The target is the F0F1 ATP synthase subunit gamma.

Target sequence: MQMLETIQRKIESARDLYSVVKTMKALAAANIHYHARAVEAITEYHQSIEMGFQALLKEKPEIIKKPILKNERRMGVIVFGSQRGMAGKFNVMVANAFMEWETDKTFDYAKLKIAVTGERVEEQLKEIGYQPAVRIDFPESRYDLNSAIQELLVLVELWRFQEKIDDIYLFYNKMKRGVIFEPFQFHLFPLDQEWLKELALRKWPSRSLPLYTLPWEQLFFSFVHQFFYISLYRAFIESMASENASRLTAMQKAEENIEERLDNLSAQFNRQRQNAITEELLDIVAGFEALGKPAC

Starting binder sequence: DDFDWSNPDSGDPEERLLFFRELYRRLLLSILDAIFNTEAEIRSGNASEETYRRLRYYNRLHRELYEKGKPYLSRSDARYFARFLR

Modelled complex:
């Protein structure tokens, strides 16, 4: 009398779980598509910022030639992860990439400040021995994304001017091909000297540079601010696309495990039903024998 | 970040309750994310007929899964998710 009702309850629970997992898989797939289109759209904006820098650097190329030499550098890092779980190895991958970068012996610094966005990546960083100093509220929607970026821009400004942070790095997962993603490190501040040199040398698409009416320095700082904005925006969108790619893979694995569990439970149910039928027959036989002849 | 998919087989009613509570909470948050993103498309003026069809689908899905999940949710979570029923 193996409780057939207990096995059937387990089957029903597994079926409910299966339905939930399939729904989460479909939602993850839709979110990948949404964020991938956002990444593609931002590429055009980034090119416009590069053209703005190109025009300004052609007028005053000497800004590129100011090397910053400092023996004791102060470092700021912003790590992007997820707010919610069931994302597979997503948060582990970016946290480990940061840890490997931080423990590299070729990397000297006097102070390290860590900011994080996403409760799950914060938990992962704490698990491997780090204590983030700042947590930025995770954007739940694209509308909230602009607010989160503004908070990060304020943090970047605080780090640069009050905390005297020399370098700022972003760590996030970046989409590669299809649903494949990998950890990515981006050096946000200071601007990359080789990149600036490339921009200054890049061929301008027309015979004359654009005219501008604002002071050069005001325009330059405006483009730097826009560059920080777009870089932070890209980090969020790439991280969100990668998060959903990882969740899709995790949900596919969960779906397979639940299917296997349902098959096993169905076989177990059928076996127990057959055993119960056999036991009922034996009880009937035993009952007839017990009603049999008196001892004497 | 692993979720224990074997937990529904537990005989402990308290463990089963907490397992499904967390699962439905995460599911409903994911649906709200889809709703909010679709509404943002509409506000930005990039809406098509397909965009409105998706929003209607997500709203229906939210209602259906809210009703299924409601027995597991905490009082505060149930109140929160009910605010978005359409």
């Amino acid at each position: 009398m193996q409780m057939l009702e207990t096995i059937q309850r387990k089957i029903e629970s597994a079926r409910d779980l299966y339905s939930v997992v399939k729904t989460m898989k479909a939602l993850a797939a839709a979110n990948i598509h949404y964020h991938a289109r956002a990444v593609e759209a931002i590429t055009e904006y980034h090119q416009s910022i590069e053209m703005g820098f190109q025009a300004l650097l052609k007028e005053k190329p000497e800004i590129i030639k100011k090397p910053i030499l400092k023996n004791e550098r102060r470092m700021g890092v912003i790590v992007f992860g997820s707010q919610r779980g069931m994302a597979g190895k997503f948060n582990v991958m970016v946290a480990n990439a940061f840890m490997e970068w931080e423990t590299d012996k070729t990397f000297d610094y006097a102070k390290l400040k860590i900011a994080v966005t996403g409760e799950r990546v914060e938990e992962q960083l704490k698990e491997i021995g780090y204590q983030p100093a700042v947590r930025i509220d995770f954007p739940e929607s694209r509308y909230d994304l602009n607010s989160a970026i503004q908070e990060l821009l304020v943090l970047v400004e605080l780090w640069r001017f009050q905390e005297k942070i020399d370098d700022i790095y972003l760590f996030y997962n970046k989409m590669k091909r299809g649903v494949i993603f990998e950890p990515f490190q981006f050096h946000l501040f200071p601007l990359d000297q080789e990149w600036l040199k490339e921009l200054a040398l890049r061929k301008w698409p027309s015979r004359s540079l654009p005219l501008y009416t604002l002071p050069w320095e005001q325009l330059f700082f405006s483009f730097v601010h826009q560059f920080f904005y777009i870089s932070l925006y890209r980090a969020f969108i790439e991280s969100m696309a990668s998060e959903n790619a990882s969740r899709l893979t995790a949900m596919q694995k969960a779906e397979e495990n639940i299917e296997e569990r349902l098959d096993n439970l169905s076989a177990q149910f059928n076996r127990q039903r057959q055993n119960a039928i056999t036991e009922e027959l034996l009880d009937i036989v035993a009952g007839f024998e017990a009603l049999g002849k008196p001892a004497c | 970040d692993d979720f224990d998919w074997s937990n529904p087989d537990s005989g402990d009613p308290e463990e089963r309750l907490l397992f499904f509570r967390e699962l439905y909470r995460r599911l409903l948050l994911s649906i709200l994310d889809a709703i909010f993103n679709t509404e943002a498309e509409i506000r930005s003026g990039n809406a098509s007929e397909e965009t409105y069809r998706r929003l209607r689908y997500y709203n229906r899905l939210h209602r259906e899964l809210y009703e299924k999940g409601k027995p597991y949710l905490s009082r505060s979570d149930a109140r929160y998710f009910a605010r978005f029923l359409r």

Every structure and binding outcome described here is computed rather than measured.

## Mutant 1: L65R

The binder's L65, in helix 3, only grazes target T23. What does arginine do here?

Prediction: Predicted affinity is much higher than for the starting design, and this mutant becomes the incumbent, the design on which further changes are made. R65 merely brushes target S19 and T23, so its contacts explain little. A polar side chain may simply suit this edge of the interface better than leucine.

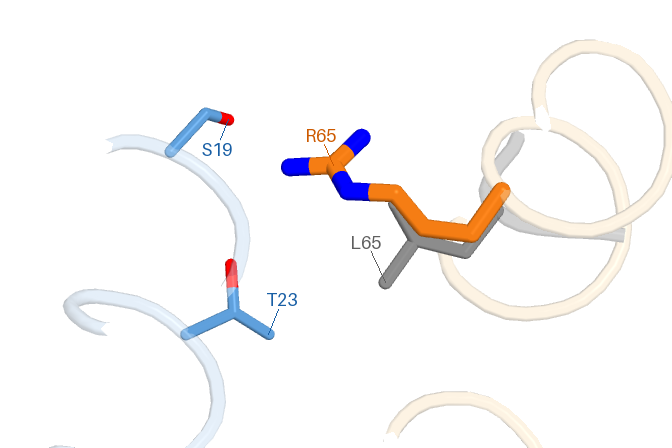
L65R beside target S19 and T23, with the old side chain gray, the new one orange and target residues blue. Throughout, dashed lines are the polar contacts of just the one model drawn; the text goes by what most predictions agree on, which may be fewer bonds.

## Mutant 2: R26Y+I31F

In binder helix 2, R26 rests against target M86 and I31 lightly touches target L27. How do two aromatic rings fare?

Prediction: Predicted affinity is much lower. Y26 reaches target M24, R84 and M86 and hydrogen-bonds to R247, while F31 meets target T23 and L27. Binder L61 loses target T23, hinting that the added bulk disturbs neighboring packing, though either change could be responsible.

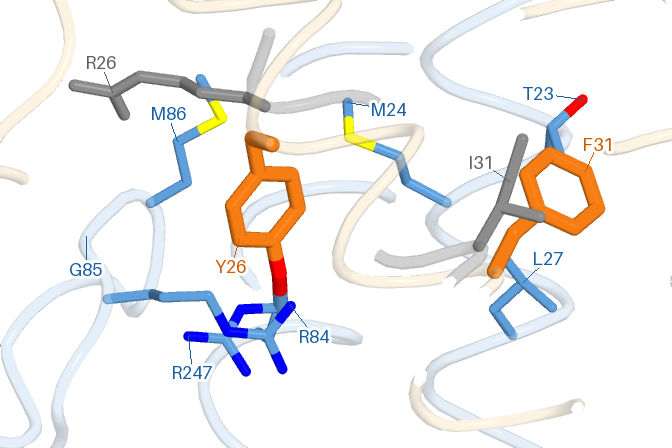
R26Y+I31F among target T23, M24, L27, R84, M86 and R247.

## Mutant 3: W5Y+L29Y

Binder W5, in helix 1, nestles among target L17, V21, M86, M251 and A254, and L29, in helix 2, leans on target R84. What if both become tyrosine?

Prediction: Predicted affinity is about the same, so the incumbent stays. Y5 contacts target M24, M251 and A254, and Y29 keeps target R84, although binder D33 loses its salt bridge to that arginine. The hydrophobic patch seems to accept another aromatic ring.

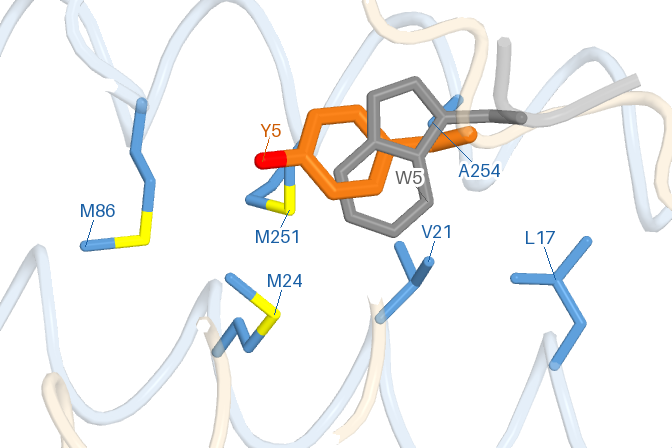
W5Y with target L17, V21, M24, M86, M251 and A254.

## Mutant 4: R43E+N46H

Neither binder R43, in helix 2, nor N46, in the following loop, has a lasting target contact. Does changing them matter?

Prediction: There is essentially no change in predicted affinity. E43 and H46 also stay clear of the target, which probably explains why even a charge reversal is tolerated.

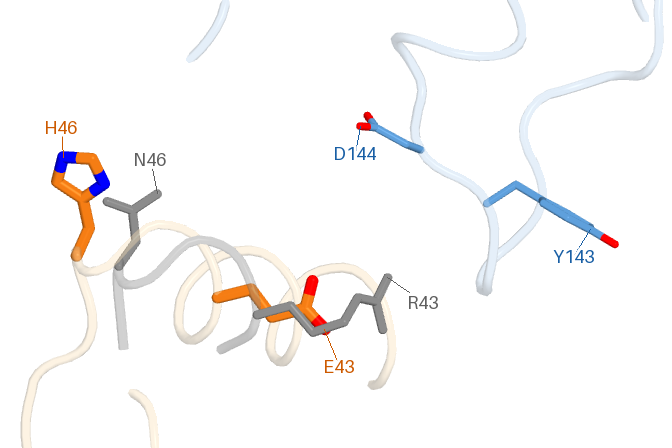
R43E+N46H shown with target Y143 and D144.

## Mutant 5: S30I+S44F

In binder helix 2, S30 skims target M24, L27 and R84, while S44 makes no stable contact. What follows when both become larger and hydrophobic?

Prediction: Predicted affinity is far lower, and the binder cannot be placed reliably on the target. Branched isoleucine may crowd the interface at position 30, but its effect cannot be separated from that of S44F.

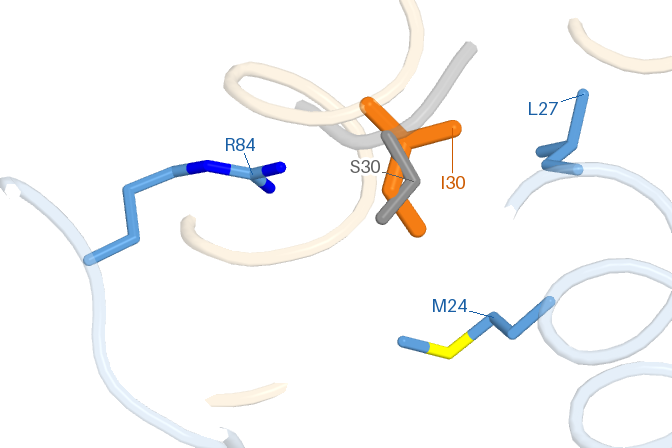
S30I overlaid on the incumbent's pose, with target M24, L27 and R84.

## Mutant 6: Y24I+A34W

Binder Y24 lies against target V20, and A34, further along helix 2, just reaches target L27. What happens when the first shrinks and the second grows?

Prediction: The pair has much lower predicted affinity and no dependable binding arrangement. Tryptophan may not fit in the space of an alanine, or the tyrosine's packing may be missed.

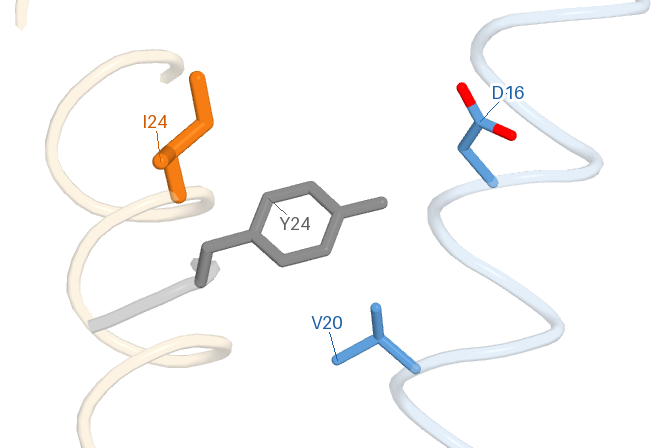
Y24I overlaid on the incumbent's pose, with target D16 and V20.

## Mutant 7: L27R

The binder's L27, in helix 2, sits against target V20 and T23. How does arginine compare?

Prediction: Predicted affinity is far lower, and the binder's position becomes uncertain. The likely cause is a long, charged side chain pressed into a largely nonpolar stretch of the target helix, where it would give up water for little in return.

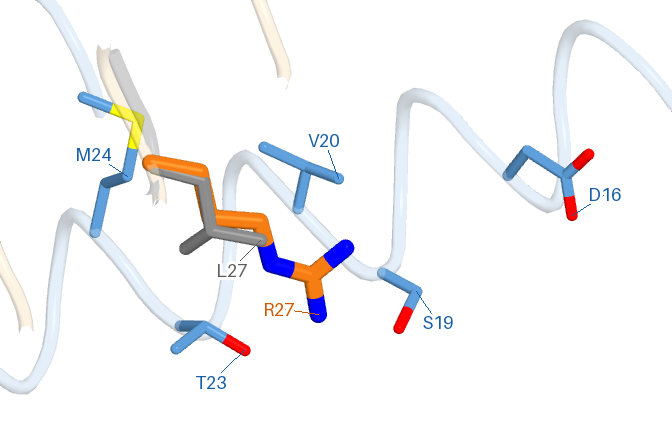
L27R overlaid on the incumbent's pose, with target D16, S19, V20, T23 and M24.

## Mutant 8: D33L

Binder D33, in helix 2, forms a salt bridge with target R84. What is the effect of leucine?

Prediction: Much lower predicted affinity results, without a trustworthy model of the complex. Leucine cannot pair with arginine. Yet mutant 3 loses the same bridge at no evident cost, so placing a hydrophobic group in polar surroundings may be part of the penalty.

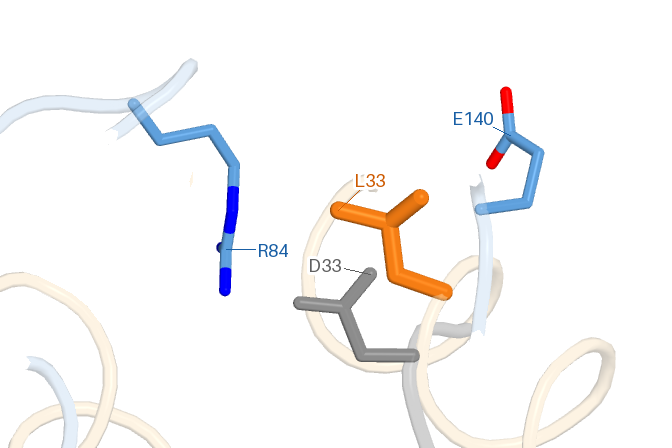
D33L overlaid on the incumbent's pose, with target R84 and E140.

## Mutant 9: L23M+N37K

In binder helix 2, L23 touches target L17 and V20, while N37 hydrogen-bonds to target N31 and rests on Y34. What do methionine and lysine bring?

Prediction: Predicted affinity holds roughly level, and neither change is kept. M23 retains the leucine's partners, and K37 keeps target N31 and Y34 while adding a hydrogen bond to H35. Each seems to do much the same job as the residue it replaces.

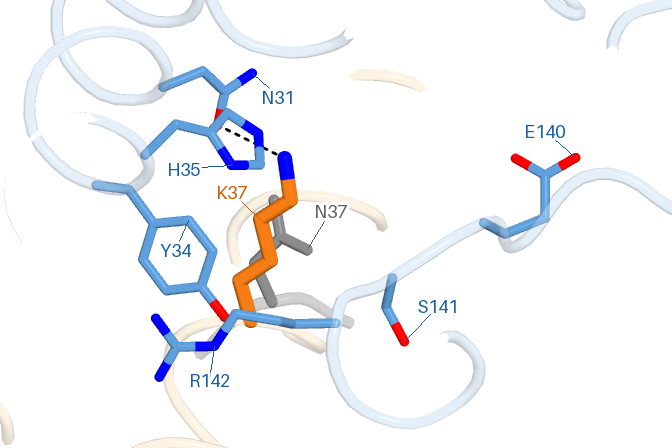
N37K with target N31, Y34, H35, E140, S141 and R142.

## Mutant 10: L27F+L61F

Binder L27 contacts target V20 and T23, and binder L61 meets the same T23 from helix 3. What if both become phenylalanine?

Prediction: Predicted affinity is much lower, and no reliable docking arrangement emerges. Two rigid rings converging on one threonine may be too bulky, although the share of each is unknown.

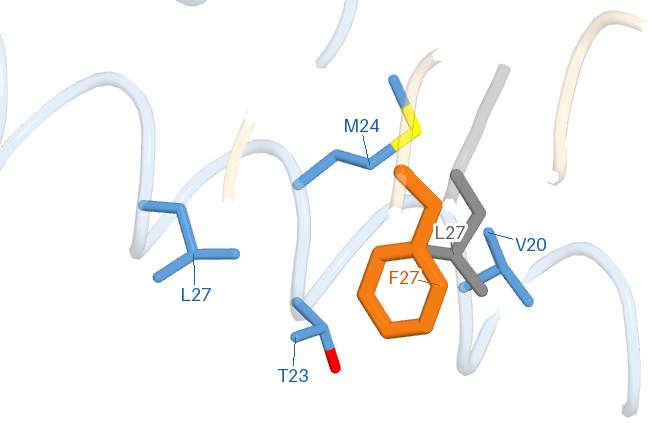
L27F with target V20, T23, M24 and L27.

## Mutant 11: L27I+D33E

Binder L27 lies on target V20 and T23, and D33 pairs with target R84. How do their close chemical relatives perform?

Prediction: They give lower predicted affinity. I27 touches target V20, T23 and M24, while E33 leaves target R84 to hydrogen-bond with N31 and H35. The redirected acid or isoleucine's different branching could account for the decline.

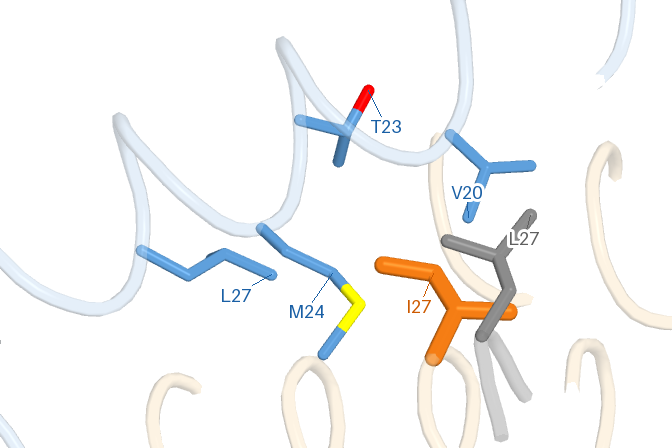
L27I with target V20, T23, M24 and L27.

## Mutant 12: D1A+L27F

At the binder's N terminus, D1 touches target G85 and hydrogen-bonds to the backbone of M86. What happens with alanine there, plus phenylalanine replacing the binder L27 that faces target V20 and T23?

Prediction: Predicted affinity is lower. A1 has no persistent contact, and F27 meets target V20, T23 and M24 while binder Y24 loses target V20. Either a loosened terminus or crowding by the ring is a plausible cause.

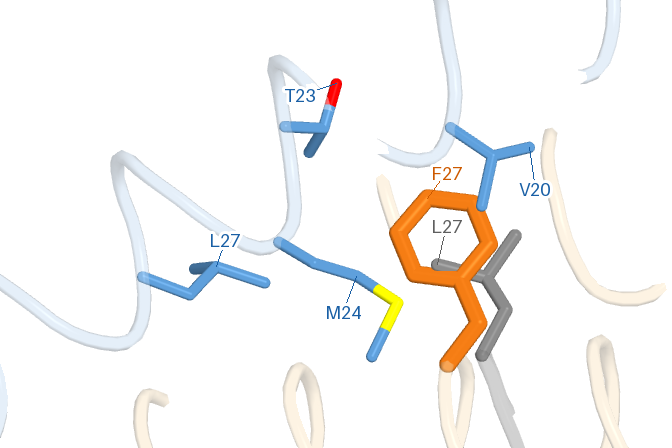
L27F beside target V20, T23, M24 and L27.

## Mutant 13: L61H

Binder L61, in helix 3, presses against target T23. What does histidine do in its place?

Prediction: This single change leaves predicted affinity far lower. H61 still touches target T23, so lost contact there is no explanation. A polar ring may pack less well than leucine, and binder D33 now sits near the like-charged target E140.

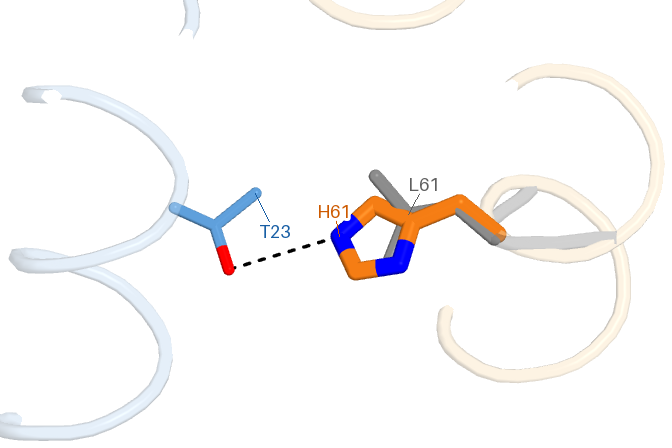
L61H next to target T23.

## Mutant 14: P8Y+F20W

Binder P8, in helix 1, touches target S13, and F20, in helix 2, touches target S13 and D16. How do larger rings fare at these positions?

Prediction: Predicted affinity is higher, and both changes join L65R in the incumbent. Y8 spreads over target S13, A14 and L17, and W20 lies on target D16 and L17. Together they probably cover that hydrophobic leucine more fully, though neither can be credited alone.

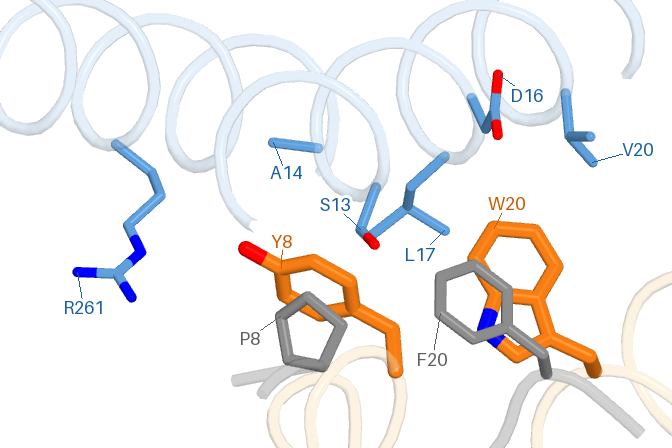
P8Y+F20W with target S13, A14, D16, L17, V20 and R261.

## Mutant 15: F3Q+R26E

Binder F3, in the N-terminal loop, rests on target M86, while R26 touches target G85 and M86 and lies near R120. What comes of glutamine and glutamate?

Prediction: The result is higher predicted affinity, and both changes are carried forward. Q3 still touches target M86. E26 forms a salt bridge with target R84 and a hydrogen bond to the backbone of G85, and binder E22 now pairs with target R120. Replacing repulsion with attraction is the likely benefit, although F3Q may contribute.

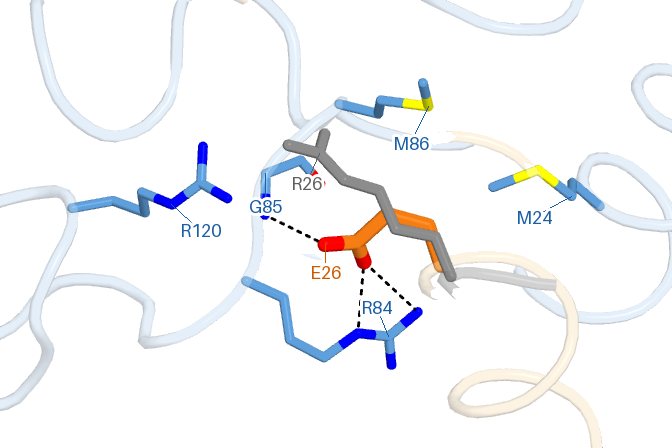
R26E with target M24, R84, G85, M86 and R120.

## Mutant 16: L27Q+S30G

Binder L27 now contacts target V20, T23 and M24, while S30 touches target L27 and hydrogen-bonds to R84. What if they become glutamine and glycine?

Prediction: Predicted affinity is about unchanged, and the incumbent remains. Q27 keeps the leucine's partners, whereas G30 only brushes those of the serine. Being uncharged and flexible, glutamine may fit where arginine does not, though the surrounding binder also differs from that of mutant 7.

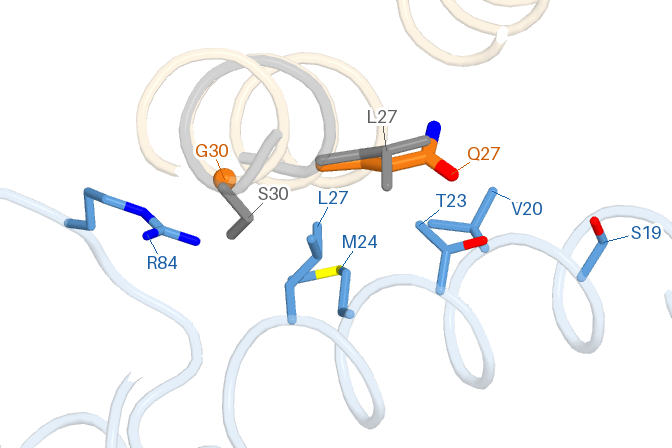
L27Q+S30G with target S19, V20, T23, M24, L27 and R84.

## Mutant 17: F36Y+R65T

Binder F36, in helix 2, lies against target S141 and R142, and R65 now hydrogen-bonds to target S19 and T23. How do tyrosine and threonine compare?

Prediction: Predicted affinity stays much the same, so neither is adopted. Y36 keeps target R142, T65 makes no regular contact, and binder D33 gains hydrogen bonding to target S141. Unless the changes offset each other, the benefit of L65R may owe more to removing leucine than to arginine's own bonds.

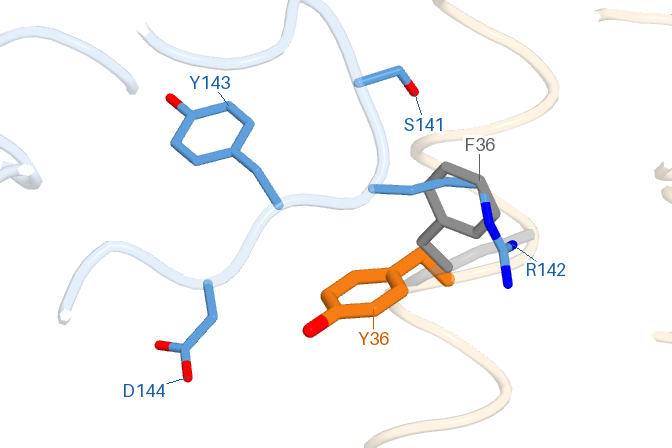
F36Y with target S141, R142, Y143 and D144.

## The overall best design

The best design is mutant 15, which carries F3Q+P8Y+F20W+R26E+L65R. Its predicted affinity is much higher than that of the starting binder, and its interface is modelled with confidence.

Final binder sequence: DDQDWSNYDSGDPEERLLFWRELYRELLLSILDAIFNTEAEIRSGNASEETYRRLRYYNRLHRERYEKGKPYLSRSDARYFARFLR

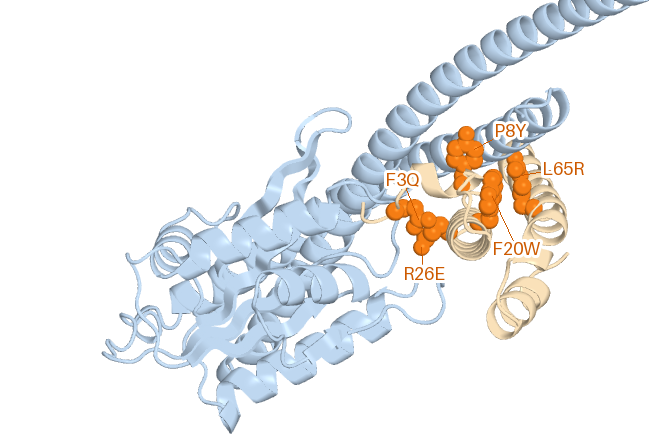
The whole final complex, with the target pale blue, the binder pale orange and side chains that differ from the start as orange spheres.

## What does this target want from a binder?

The predictions favor aromatic cover around target L17. Binder Y8 and W20 provide it together, and W5 extends it to target V21, M251 and A254, with tyrosine apparently tolerated at position 5.

Near target R84 and R120, they favor acidic side chains at binder positions 22, 26 and 33. Glutamate appears preferable to arginine at 26, and aspartate is the best-supported choice at 33.

Along target V20, T23, M24 and L27, they favor moderate size: leucine at binder positions 27 and 61, and small residues at 30 and 34. Glutamine also seems acceptable at 27. At the rim, binder position 65 appears to suit a polar residue, not necessarily arginine.

The clearest changes to avoid are L27R, D33L and L61H, each of which sharply lowers predicted affinity by itself. Extra bulk at binder positions 27, 30, 31 and 34 also looks unfavorable, though that evidence comes mostly from paired changes.